# Mutating an antibody Fv against a HicA family toxin

The target is a bacterial HicA family toxin from a type II toxin-antitoxin system.

Target sequence: MPKAVEMWLWLEFLKAQGLVYIRTHASHDIYDRPDNSLLRNITVRPNKDDEVPMTHMKTSLQTLGLQMKDFTEWQKQRGKGNKKKKVVQPEKKATDSE

Starting Fv: VH: QVQLQESGPGLVAPSQSLSITCTVSGFSITDYQMNWVRQPPGKGLEWLGMIKEGGRTSYNSALKSRLSISKDNSKSQVFLKMNSLHTDDTARYYCARTDDLTMAYWGQGTTLTVSS VL: DIVLTQSPASLSASVGETVTITCRASGNINSNLAWYQQKQGKSPQLLVYSASSLADGVPSRFSGSGSGTQYSLKINSLQPEDFGSYYCQHTLYGPATFGGGTKLEIK

This is the structural model for those sequences.
């Protein structure tokens, strides 16, 4: 099965692209750049544990002028930071070896 | 079934203000972004600005000090106001609806002549 | 703001010829480009979106291509109804500026 993307991770990506919450309309949260420069607003369902449909992701990436590879690269860099933190080890373990 | 129709004063003197109305049918302007585009005689298209579903606006950087876009959702109307008119503002003015990211539906346009 | 430079500004061609119109962007627009056709006295009509996707009802003799900063519209086997003006527009953000246009005239 393809990897499901949950709404909280997707929203983290949107915020990393500089989007801000504008308002809620008809049970969807609406996001734009602060300067109102998106040619189409991006809508997000408020339940953070929902899966994001692939078509919604592709449509939103198109609105941002991005491609799926920009999301997967961002996610990879996010994971490298987490892996480096885990691999460098809990500082307790390294300092305990002193 | 989607229709857009612009209406305006036709002839206006320099230094006065322009008000053009786009009346739409077949869709709700609460669901779509609307644009204004103009075209001087014999010249190209110039994007003027847009108004989003929720009423936020964005304008052509060179004209933004003179432009105002607003709408009345209950009347299905979008308004373009431009102050301090010059003869260079003589053009055909269009409203257009954005579908996805492109202007797929256009009105027929209305001509504004700025002349003393 | 992204500036789009179209070339040529005008061009004459005969029915049956193949022509190519170009659009250069001042910055990378990641294939966020649309092409419009405007016949004399008419409103513009969408031809191509996303650089290479044909809008509904557009004949297959039209094709869009390009990436990054360089884009083209190609018209194979020109028909009488293809004469008019052509505009590119970036669809990356507002302001969503147009190119200067290309007037295609019958030779």
């Amino acid at each position: 099965m393809p990897k499901a993307v949950e709404m909280w991770l997707w929203l983290e990506f949107l915020k990393a692209q500089g989007l801000v919450y504008i308002r809620t309309h008809a049970s969807h949260d609406i996001y734009d750049r602060p300067d109102n420069s998106l040619l189409r607003n991006i809508t997000v369902r408020p339940n953070k544990d929902d899966e994001v449909p692939m078509t919604h992701m592709k449509t939103s990436l198109q609105t941002l002028g991005l491609q799926m590879k920009d999301f997967t690269e961002w996610q990879k860099q996010r994971g490298k930071g987490n892996k480096k933190k885990k691999v460098v080890q809990p500082e307790k373990k390294a300092t305990d070896s002193e | 079934q989607v229709q857009l129709q612009e209406s305006g004063p036709g002839l206006v003197a320099p230094s006065q203000s322009l008000s053009i109305t786009c009346t739409v049918s077949g869709f709700s302007i609460t669901d779509y972004q609307m644009n204004w585009v103009r075209q001087p005689p014999g010249k190209g298209l110039e994007w003027l600005g847009m108004i989003k579903e929720g009423g936020r606006t964005s304008y052509n950087s060179a004209l933004k000090s003179r432009l105002s876009i607003s709408k009345d959702n209950s009347k299905s109307q979008v308004f373009l106001k431009m102050n301090s008119l010059h003869t260079d503002d003589t053009a055909r003015y269009y409203c257009a609806r954005t579908d996805d990211l492109t202007m797929a539906y256009w009105g027929q346009g209305t001509t504004l002549t700025v002349s003393s | 703001d992204i500036v789009l430079t179209q070339s040529p500004a005008s061009l004459s061609a005969s029915v049956g010829e193949t022509v190519t119109i170009t659009c250069r962007a001042s910055g990378n627009i990641n294939s966020n480009l649309a092409w419009y056709q405007q016949k004399q006295g008419k409103s513009p009509q969408l031809l191509v979106y996303s650089a290479s996707s044909l809008a509904d009802g557009v004949p297959s003799r039209f094709s869009g291509s390009g990436s990054g900063t360089q884009y083209s519209l190609k018209i194979n086997s020109l028909q009488p109804e293809d004469f008019g003006s052509y505009y590119c527009q970036h669809t990356l953000y507002g302001p969503a500026t147009f190119g200067g246009g290309t007037k295609l005239e019958i030779k």

All structures and binding effects described here are computed, and none has been measured. Antibody residues carry a VH or VL label, and numbering runs sequentially along each chain.

The site centers on the toxin loop from N36 to N41, which offers exposed backbone, a hydrophobic L39 and a positively charged R40. On one side are toxin strand residues I22, R23 and D32. On the other are helical Q62 and T63, followed by G65 in a loop. Each variant is compared with its parent, the best design so far.

## VL L92W

VL L92, in CDR-L3, only grazes toxin L39, T63 and G65. With tryptophan here, the variant scores far below the parent. It has no reliable pose, so the explanation is a guess: the indole may be too bulky for the space.

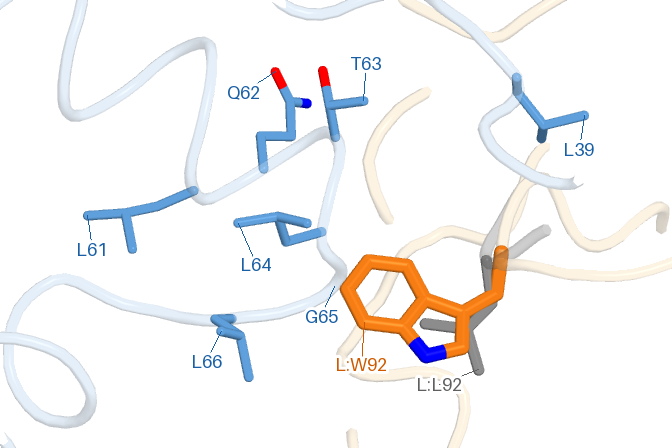
VL L92W is overlaid on the parent's pose near toxin L39, T63 and G65, with the old side chain gray, the new one orange and toxin residues blue. The close-ups each come from a single predicted structure, whose polar contacts are dashed; the description keeps to bonds found in a majority of the models.

## VL S50Y

VL S50 in CDR-L2 hydrogen bonds to toxin Q62. Tyrosine leaves predicted binding about the same. The ring rests against Q62 in place of the hydrogen bond, apparently an even trade, and the parent keeps serine.

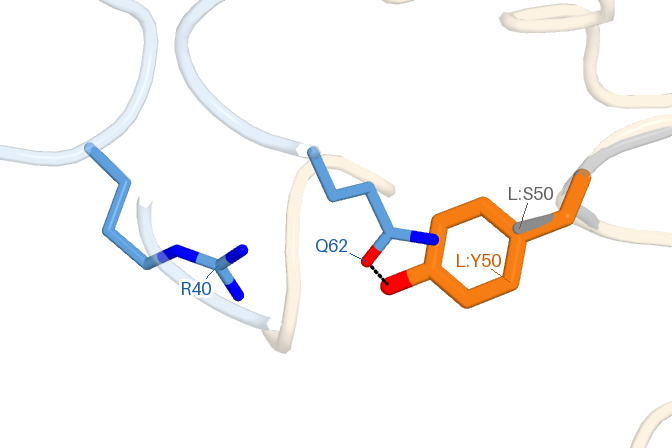
VL S50Y appears beside toxin R40 and Q62, with the parent overlaid on the new pose.

## VH L101K

VH L101 in CDR-H3 nestles among toxin L39, R40, Q62 and T63. Lysine is predicted to diminish binding. The variant cannot be placed with confidence, but burying a positive charge beside R40 is a plausible cost.

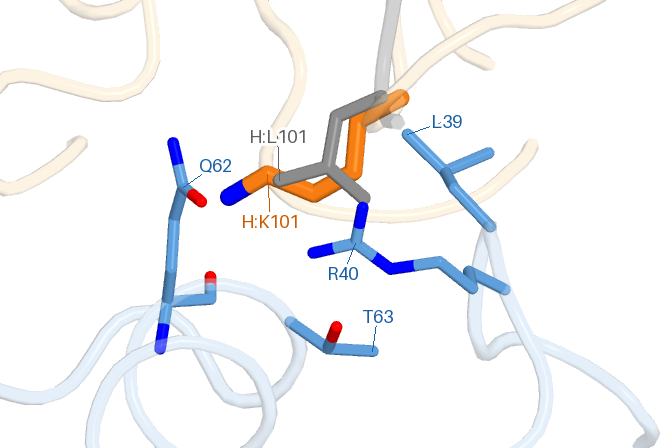
VH L101K is overlaid on the parent's pose among toxin L39, R40, Q62 and T63.

## VL L92F

Phenylalanine now replaces VL L92, the leucine skimming toxin L39, T63 and G65. The result scores far below the parent, without a dependable pose. Together with tryptophan, this suggests that rigid aromatic rings fit poorly here, however hydrophobic they are.

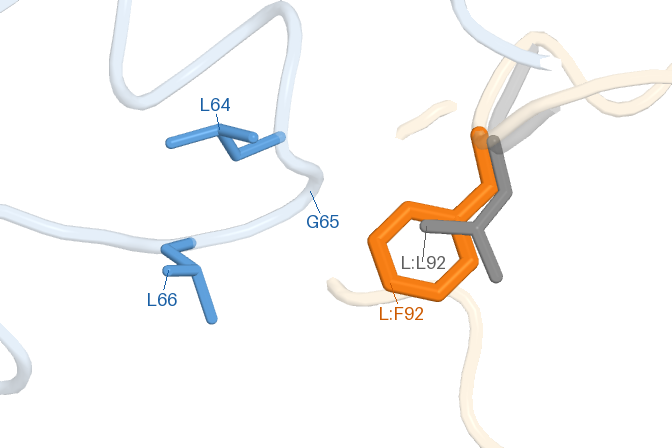
VL L92F is overlaid on the parent's pose beside toxin L64, G65 and L66.

## VH L101H

Histidine takes the place of VH L101 against toxin L39, R40, Q62 and T63. This variant scores below the parent, and its pose is uncertain. Both replacements at this position are more polar than leucine, so the patch probably prefers a nonpolar partner.

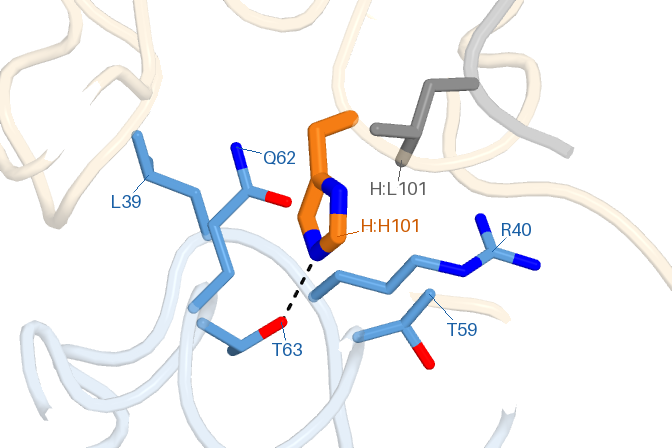
VH L101H is shown with toxin L39, R40, Q62 and T63.

## VH G54R

VH G54 in CDR-H2 makes only marginal contact with toxin R23. Mutation to arginine is expected to diminish binding. No trustworthy pose emerges. Repulsion from R23 could be responsible, or the CDR may need glycine's backbone freedom.

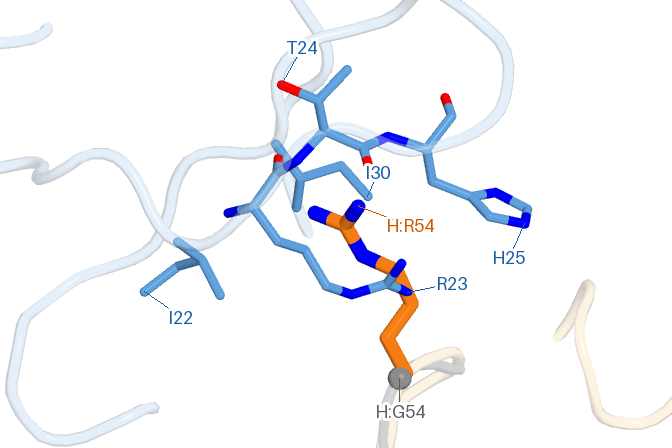
VH G54R is overlaid on the parent's pose near toxin I22, R23 and T24.

## VH D100E and VL N30Q

VH D100 in CDR-H3 lies against toxin R40 and forms a salt bridge with it, while VL N30 in CDR-L1 hydrogen bonds to the toxin G65 backbone. Each mutation keeps the functional group and adds a methylene. The pair scores far below the parent and gives no reliable pose. Extra length may spoil the polar geometry, though neither mutation can be blamed individually.

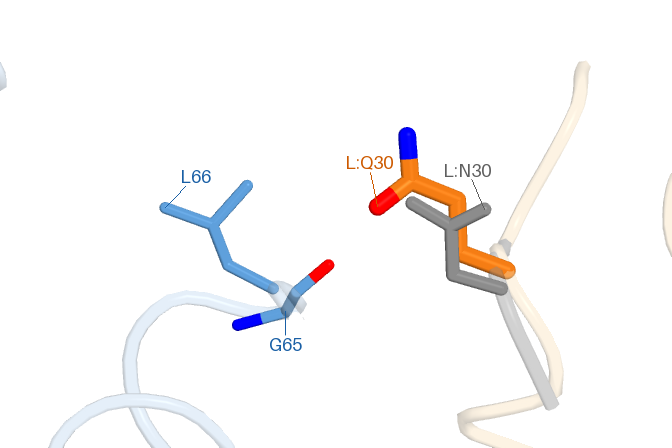
VL N30Q is overlaid on the parent's pose beside toxin G65 and L66.

## VH E53D

VH E53 in CDR-H2 just brushes toxin R23 and N41. Shortening it to aspartate is predicted to boost binding. VH D53 forms a salt bridge with R23 and a hydrogen bond to N41, and elsewhere VL N30 settles against toxin G65. Since the charge is unchanged, better placement of the carboxylate is the likely reason. This variant replaces the starting design as the parent.

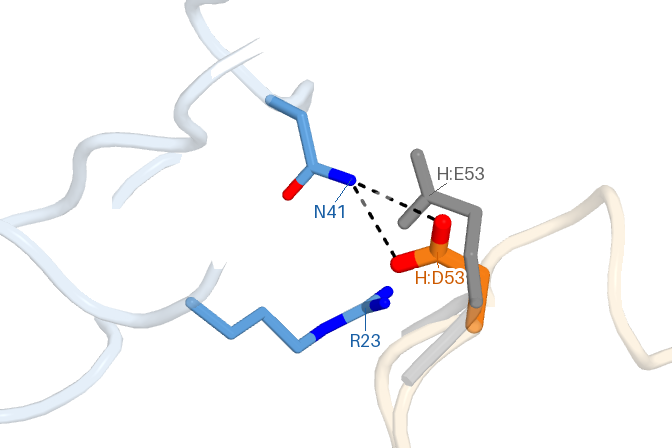
VH E53D is shown with toxin R23 and N41.

## VL Y93L

VL Y93 in CDR-L3 rests against toxin S37. The leucine variant scores below the parent. VL L93 makes only glancing contact with toxin R33, S37 and L39, and VH L101 loses its packing against toxin T63. The broad ring may help seat the whole interface, and tyrosine stays.

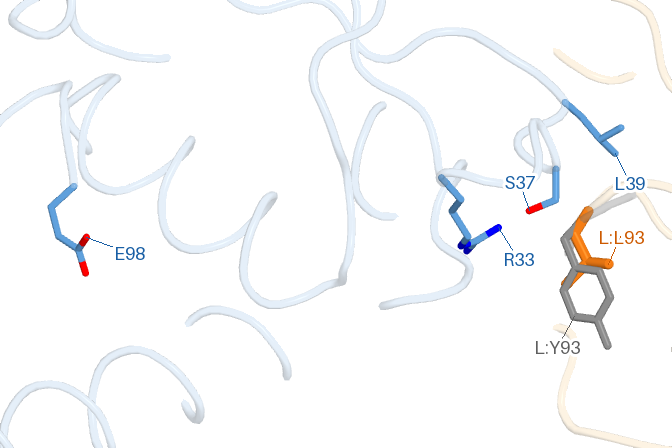
VL Y93L is shown near toxin R33, S37 and L39.

## VL N30R and VL G94L

VL N30 lies against toxin G65 and hydrogen bonds to its backbone. VL G94 in CDR-L3 pairs backbone to backbone with toxin S37. Together, arginine and leucine score above the parent, and both are carried forward.

Both hydrogen bonds survive. VL R30 no longer packs against G65, while VL L94 adds packing across toxin S37, L38 and L39. The pose also shifts: VH Q33 comes against toxin R40, VH R56 loses its hydrogen bond to the toxin P34 backbone, and VL L92 and VL A96 ease away from toxin G65 and L39, respectively. Covering more of the loop's hydrophobic surface could explain the gain, but neither mutation is tested alone.

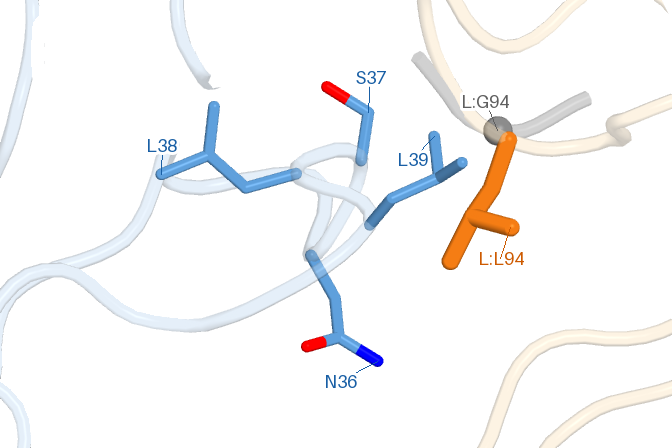
VL G94L is shown alongside toxin N36, S37, L38 and L39.

## VL L92R

In the shifted pose, VL L92 lightly contacts toxin R33, L39, T63 and G65. Arginine is predicted to diminish binding. It hydrogen bonds to the toxin L64 backbone but sits close to R33, where repulsion probably outweighs the new bond. Leucine remains.

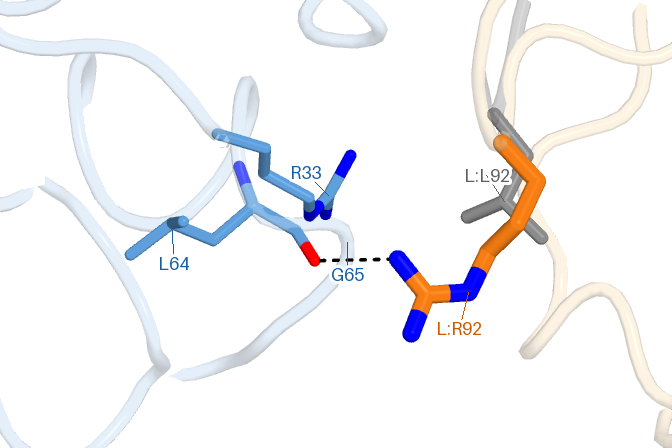
VL L92R is shown with toxin R33, L64 and G65.

## VH D53E

This mutation restores the original glutamate at VH D53, which now only grazes toxin N41. The variant scores about level with the parent. Glutamate's contact is equally faint, suggesting that aspartate's earlier advantage depended on the earlier pose. The parent keeps aspartate.

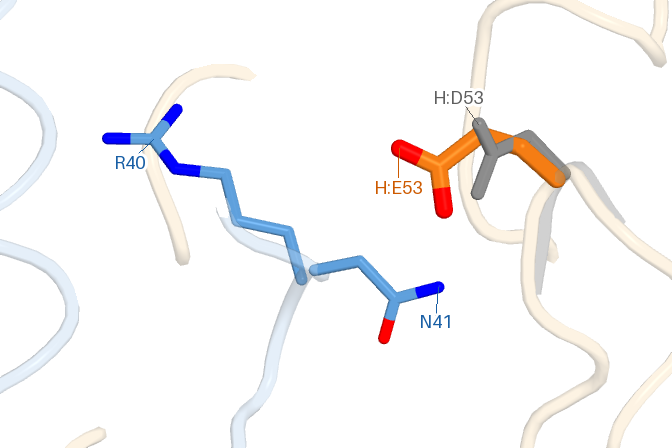
VH D53E appears near toxin R40 and N41, with the parent overlaid on the new pose.

## VH T57M and VL L94Y

VH T57 in CDR-H2 hydrogen bonds through its backbone to toxin N36. VL L94 covers toxin S37 to L39 and holds the backbone bond to S37. With methionine and tyrosine, the design scores below the parent.

Those contacts all persist. VH R56 gains a salt bridge to toxin D32 and a hydrogen bond to the toxin P34 backbone, while VH Q33 trades packing against toxin R40 for a hydrogen bond to the toxin L39 backbone. The contacts do not explain the drop, and neither mutation is kept.

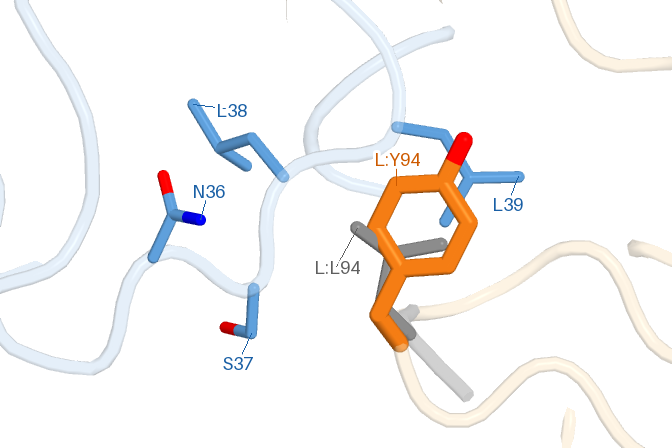
VL L94Y is shown alongside toxin N36, S37, L38 and L39.

## VH T98N

VH T98 in CDR-H3 has no consistent contact with the toxin. Asparagine is predicted to boost binding, making this the new parent. It has no consistent contact either, so an indirect effect on CDR-H3 shape is only a conjecture.

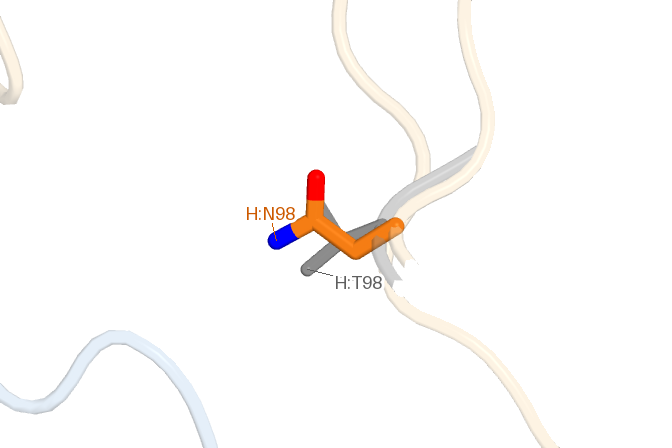
VH T98N is shown with the parent overlaid on the new pose and no toxin residue close enough to draw.

## VH T57N and VH S58T

In CDR-H2, the VH T57 backbone bonds to toxin N36, and VH S58 hydrogen bonds to toxin D96. The double mutation scores below the parent. VH N57 keeps the backbone bond, VH T58 switches from D96 to the side chain and backbone of N36, and VH R56 also bonds to N36. Losing D96 might matter, or threonine might support the local backbone, since both variants replacing VH T57 score lower. Neither idea is tested separately.

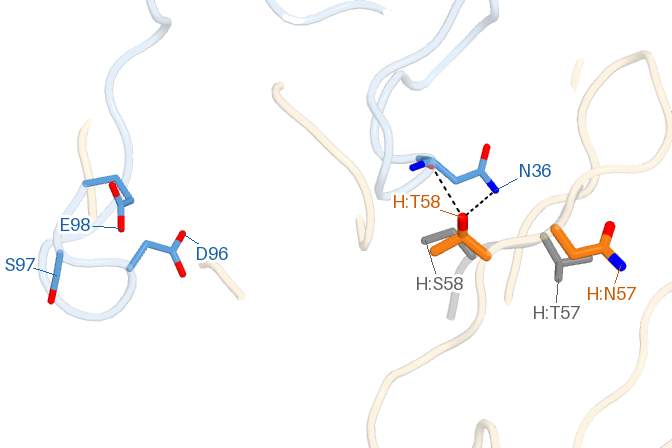
VH T57N and VH S58T are shown with toxin N36, D96, S97 and E98.

## The final design and what the target wants

The best design carries VH E53D, VH T98N, VL N30R and VL G94L. It scores far above the start and has a confidently predicted interface.

Final Fv: VH: QVQLQESGPGLVAPSQSLSITCTVSGFSITDYQMNWVRQPPGKGLEWLGMIKDGGRTSYNSALKSRLSISKDNSKSQVFLKMNSLHTDDTARYYCARNDDLTMAYWGQGTTLTVSS VL: DIVLTQSPASLSASVGETVTITCRASGNIRSNLAWYQQKQGKSPQLLVYSASSLADGVPSRFSGSGSGTQYSLKINSLQPEDFGSYYCQHTLYLPATFGGGTKLEIK

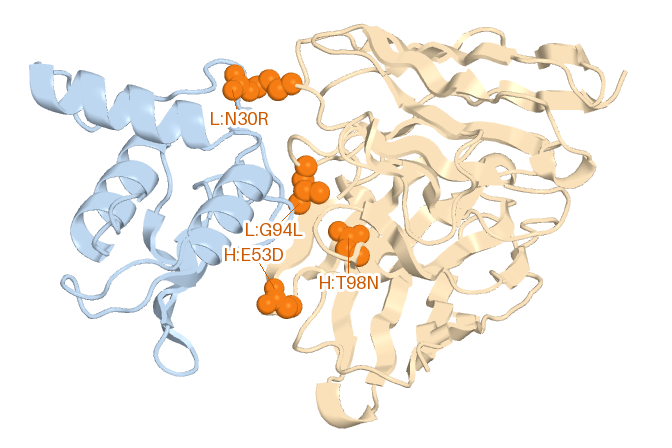
The whole final complex shows the toxin in pale blue and the Fv in pale orange, with side chains that differ from the start as orange spheres.

The predictions favor a binder that grips the toxin's central loop with both nonpolar packing and hydrogen bonds. Leucines at VH 101 and VL 94, helped by VL T91, cover toxin L39, and the VL Y93 ring rests on toxin S37. Toxin R40 meets VH Q33 and the short acid VH D100. The positive VH K52 pairs with toxin D32 and bonds to the loop backbone, while the VH T57 and VL L94 backbones hold toxin N36 and S37.

Around the edge, the final model pairs VL R30 with toxin G65 and D70, VH R56 with toxin E98, and VH S58 with toxin D96. Asparagine is favored at VH 98 for unclear reasons, and aspartate's advantage at VH 53 appears to depend on the pose.

The predictions disfavor aromatics or arginine at VL 92, polar replacements for VH L101, arginine at VH 54 and leucine at VL 93. They also disfavor lengthening VH D100 and VL N30 together to glutamate and glutamine, and both double mutations involving VH T57. Extra hydrogen bonds alone are a poor guide, since several variants gain them and still score below their parent.